# Tuning a minibinder against D-aminoacyl-tRNA deacylase

The target is bacterial D-aminoacyl-tRNA deacylase: MRVVLQRVSEASVLVDGEVVGAIGPGRGLLLFVGFTHGDGPDVLPRMADKILRLRIFADSAGKMNLSALDVGASLLVVSQFTLYADIRQGRRPSFTDALPPDPAALLFDAFVRELRSSGLTVSTGRFGAHMEVRLVNDGPVTLFLDDRELWPKGD

The starting minibinder: SKLLYRSEDKKALVMEYKGRYYLRIKGIEDVNESLWTFTKDGDTVTVTSPDGSIVLTLTYIDF

Every structure and binding outcome here is a computed prediction, not a measurement.

## The binder's loops and nearby strands

Predicted binding of the target after the binder substitution K26->D improves. Neither lysine nor aspartate makes a lasting contact with the target from this loop, so the contacts don't explain the gain. This design becomes the template, the best so far, on which further substitutions are made.

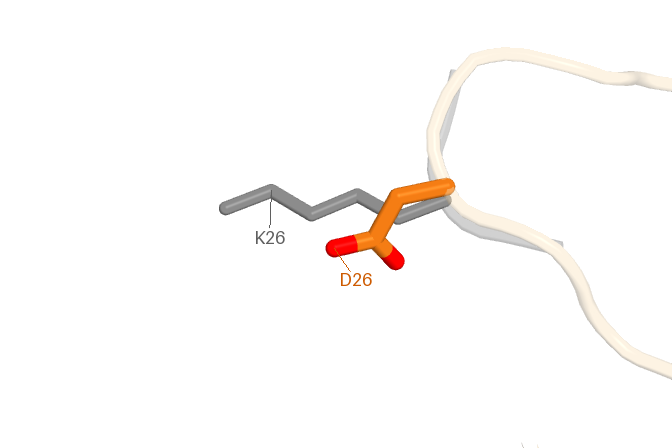
K26->D, with the old side chain gray and the new one orange; target residues, blue in other close-ups, are too distant to draw. The close-ups each come from a single predicted structure, whose polar contacts are dashed; the description keeps to bonds found in a majority of the models.

In the L4->R + D30->N variant, the binder's modelled hold on the target is much weaker. L4, on the first strand, rests against target P103, which arginine only grazes. N30 trades a salt bridge with target R116 for a hydrogen bond, and binder K2, M15 and F63 also lose packing. Either substitution could be responsible, and neither is kept.

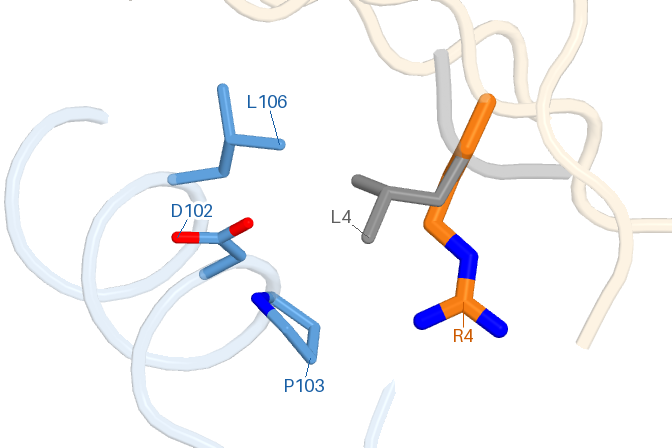
L4->R beside target D102, P103 and L106.

K18->H + E33->R is predicted to be very unfavorable for binding. Both loop positions give up salt bridges: H18 lets go of target D42, and R33 puts a positive charge beside target R113. Binder D30 and V31 pick up contacts with R113, apparently too little to compensate. The template stays.

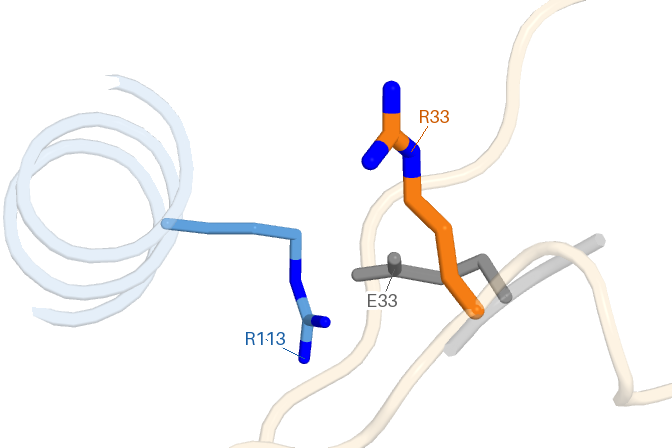
E33->R beside target R113.

Given L13->V + D30->S, we would expect diminished binding, so the pair is dropped. On the second strand, the shorter valine still reaches target D102 and L106. Serine loses the salt bridge to target R116, and binder R24 stops packing against target D109. The effects of the two substitutions can't be separated here.

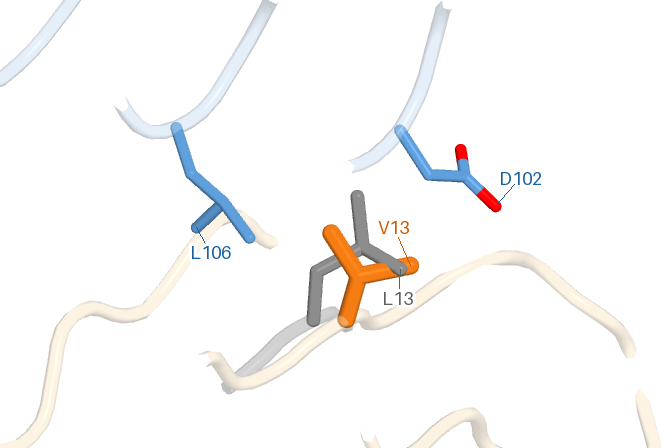
L13->V with target D102 and L106.

Were the binder to take on V31->I, the predicted result would be essentially no change in binding. This loop residue goes from brushing target R113 to hydrogen bonding with it through the backbone, which needs no particular side chain. The template keeps valine.

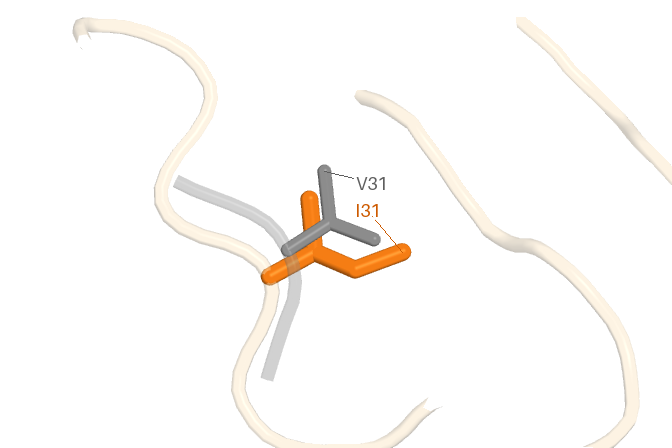
V31->I, with no target residue near enough to draw.

## The hydrophobic center and its charged rim

Computed binding after M15->I deteriorates sharply, and the substitution is discarded. From the second strand, M15 nestles among P41, L106 and L107 on the target's helices. With isoleucine, the binder can't be placed reliably. Both residues are hydrophobic, so methionine's long, flexible, unbranched shape is probably what suits this patch.

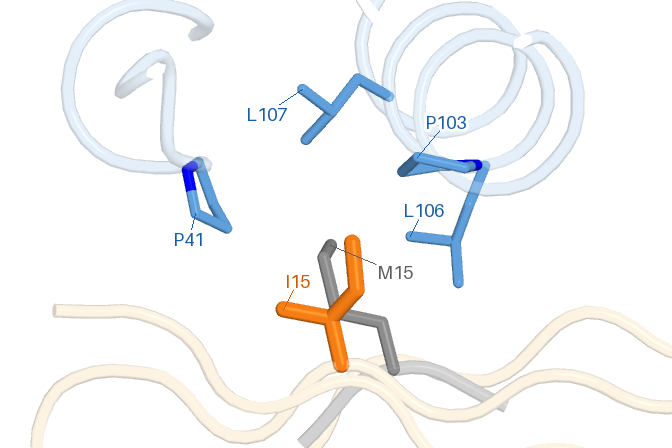
M15->I among target P41, P103, L106 and L107.

In the D30->E variant, the binder's predicted hold is about unchanged, and D30 stays. Glutamate keeps the charge but loses the salt bridge to target R116, while binder L4 slips off target P103. That bridge therefore looks dispensable, which points toward L4->R and L13->V as the costly partners in the earlier pairs, without proving it.

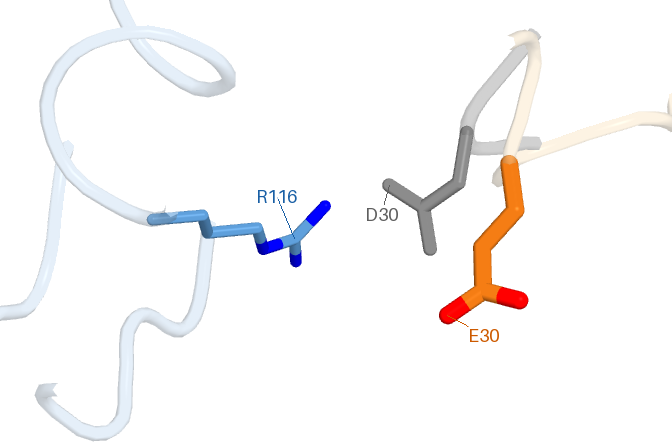
D30->E near target R116.

K18->Y + V31->Q is modelled as strongly unfavorable for binding and is not kept. Tyrosine gives up lysine's salt bridge to target D42, while Q31 skims target R113 much as valine does. Binder K2 and M15 also lose packing against target D39 and L106, respectively. As with histidine at position 18, losing the charge partner for D42 is a plausible cause.

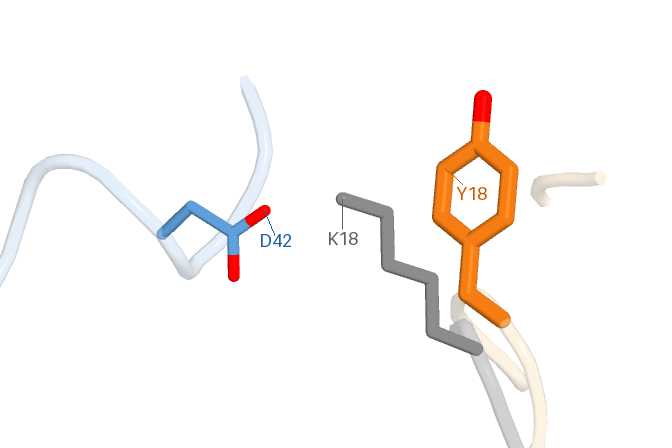
K18->Y near target D42.

Given K2->N + M15->K, expected binding is greatly diminished. In the template, loop residue K2 lies against target D39 and hydrogen bonds to its backbone, while M15 fills the hydrophobic patch. The variant has no dependable bound arrangement and is set aside. Burying lysine's charge among target P41, L106 and L107 is likely costly, though N2 may contribute.

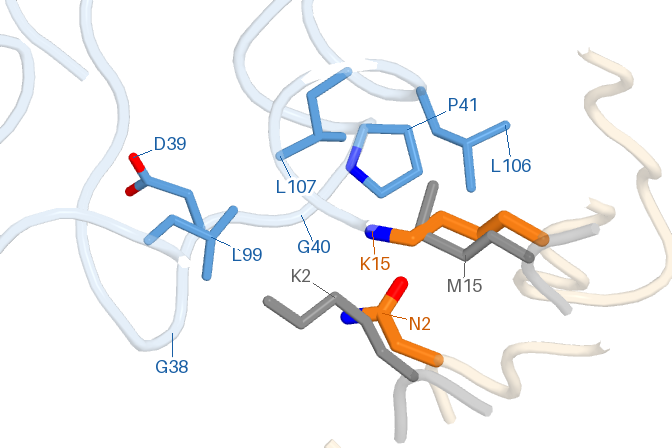
K2->N + M15->K, with target residues including D39, P41, L106 and L107.

## The third strand, the chain ends and the wider sheet

Were the binder to take on K2->E + R24->E, the result would be a large predicted loss of binding. R24, on the third strand, lies across target A105 and L106 and forms a salt bridge with D109. The charge reversals would put acids near target D39 and D109, so repulsion is a reasonable guess, but the variant's placement is too uncertain to show it. The template stands.

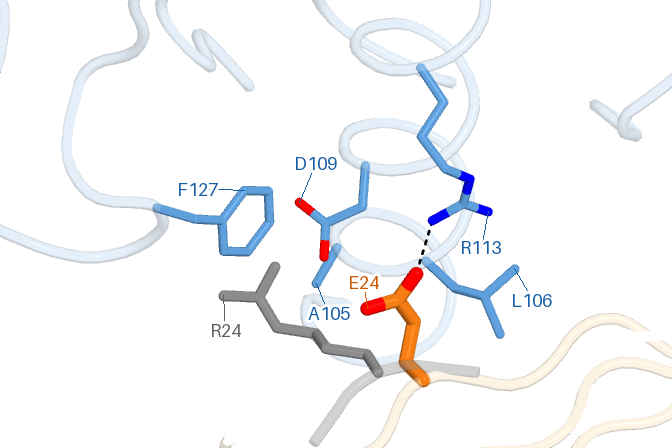
R24->E with target A105, L106, D109, R113 and F127.

Modelled binding after R24->L + F63->I improves. Leucine gives up the salt bridge but still sits against target A105, L106 and D109. At the chain's end, I63 takes over phenylalanine's contact with target P103, and binder V31 gains a backbone hydrogen bond to target R113. Leucine may better suit the nonpolar surface of A105 and L106, although neither substitution is isolated. Both enter the template.

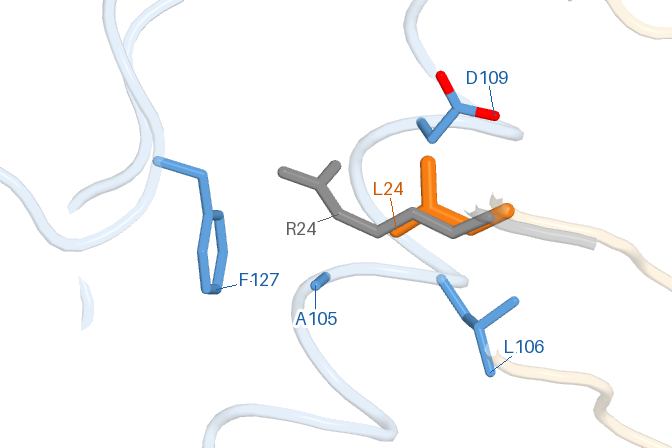
R24->L with target A105, L106, D109 and F127.

In the T48->I variant, the binder's computed hold is much the same. Neither residue engages the target steadily from this spot on the fifth strand, which fits the lack of effect. The template retains threonine.

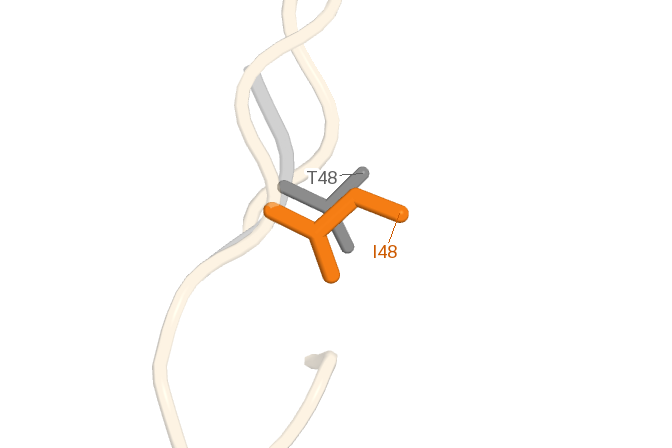
T48->I, with no target residue within drawing range.

M15->I, now on the updated template, is again predicted to be highly unfavorable for binding. Methionine here touches target P41, P103, L106 and L107, whereas the isoleucine variant finds no convincing fit. The changes at binder positions 24 and 63 evidently don't relax this preference, and M15 stays.

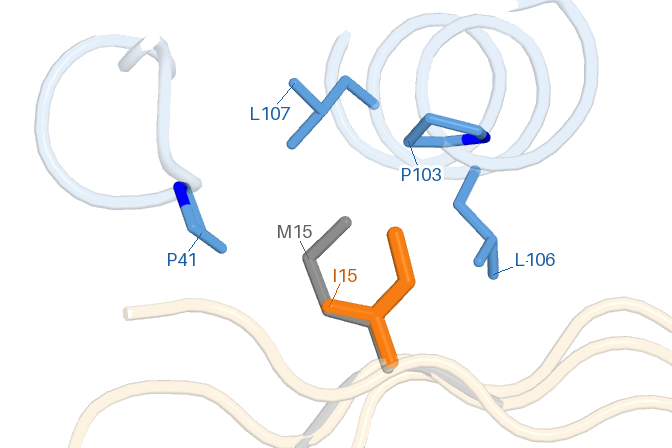
M15->I laid onto the earlier design's pose, with target P41, P103, L106 and L107.

Given K2->M + I63->F, we would expect improved binding. M2 loses lysine's hydrogen bond to the target's D39 backbone and makes only glancing contact with D39, P103 and L107. The restored F63 meets target P103 as isoleucine does, while binder M15 loses its contact there. These shifts don't clearly explain the gain or show which substitution supplies it. The pair is carried forward.

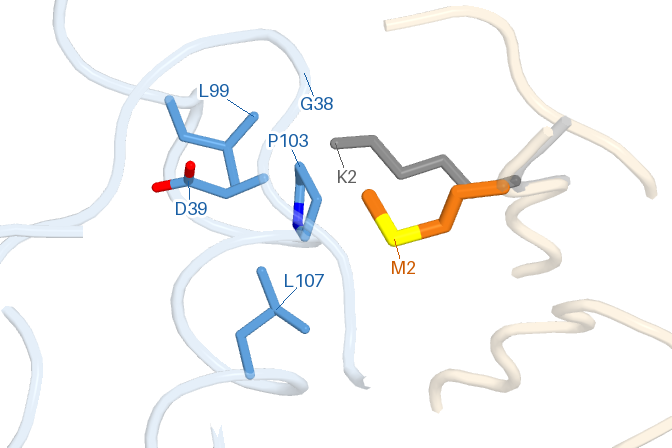
K2->M with target G38, D39, L99, P103 and L107.

Were the binder to take on L24->K, the predicted result would be a loss of binding. Lysine covers the same target residues, A105, L106 and D109, and restores a salt bridge to D109, but binder V31 loses its backbone hydrogen bond to target R113. The bridge may not repay the cost of stripping water from a charged group. Leucine stays, now with more direct support.

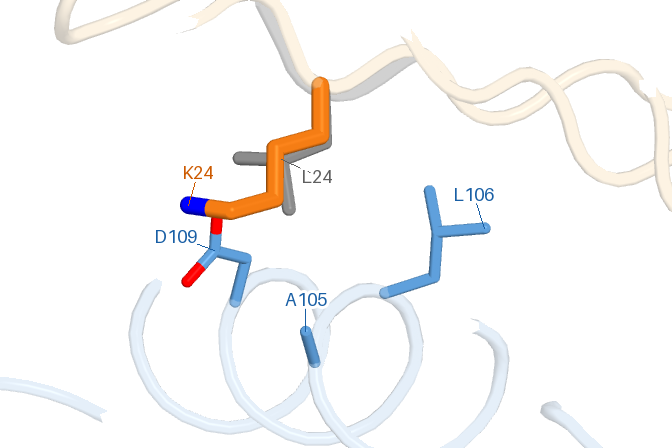
L24->K against target A105, L106 and D109.

## Around target P41 and D42

Predicted binding after Y17->M deteriorates steeply. On the second strand, Y17 leans on target P41 and D42 and hydrogen bonds to D42. Methionine keeps only the P41 contact, and binder L4 loses its packing against target D102. Tyrosine's combination of a flat ring and a hydroxyl appears to matter, and the template keeps it.

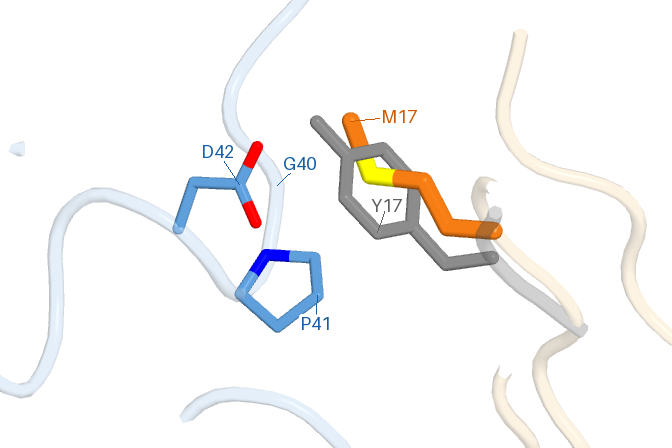
Y17->M with target G40, P41 and D42.

In the Y17->R + K18->F variant, the binder's modelled hold is far weaker. R17 stays against target P41 and replaces tyrosine's hydrogen bond with a salt bridge to D42. F18 loses lysine's bridge and hardly reaches D42. Moving the positive charge one position along does not seem to replace the original pairing, so neither substitution is adopted.

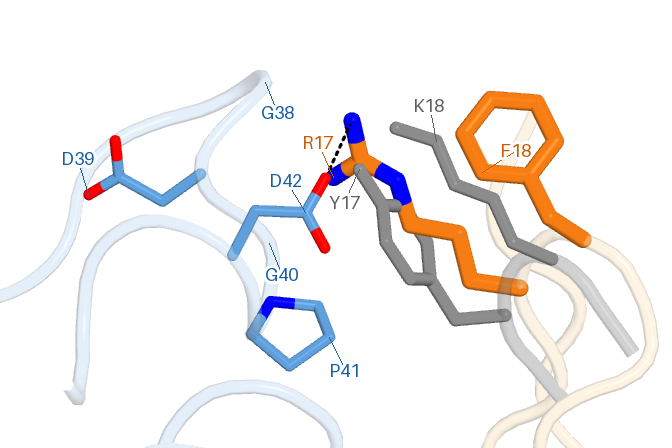
Y17->R + K18->F with target G38 through D42.

## The whole interface

The best design overall carries K2->M + R24->L + K26->D. It is predicted to bind far better than the starting design, with a confidently modelled interface.

Its sequence: SMLLYRSEDKKALVMEYKGRYYLLIDGIEDVNESLWTFTKDGDTVTVTSPDGSIVLTLTYIDF

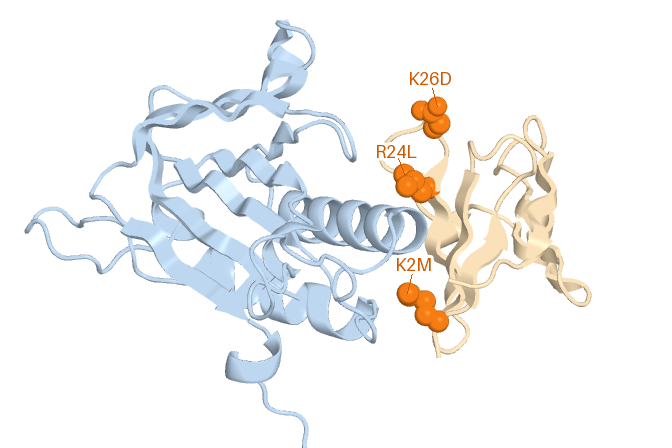
The final complex, with the target pale blue, the binder pale orange and side chains that differ from the start as orange spheres.

The predictions favor a hydrophobic center laid against the target's helices. Binder M15 supplies a flexible, unbranched side chain for target P41, L106 and L107, and L24 suits the surface around target A105 and L106 better than lysine does. Binder L4, L13 and F63 cover the target's D102, P103 and L106, though evidence for their individual roles comes only from paired substitutions.

At the rim, the predictions favor binder Y17 for packing and hydrogen bonding at target P41 and D42, with a positive K18 alongside. Binder E33 offers an acid to target R113, and the untested R6 pairs with target D102. The salt bridge from binder D30 to target R116 seems optional, while binder D26 helps without any steady contact.

The changes to avoid are isoleucine or a charge at binder position 15, replacing Y17 or K18, and probably placing like charges opposite target D39, D109 or R113. In these models, a new salt bridge is no reason to give up a side chain that already fits well.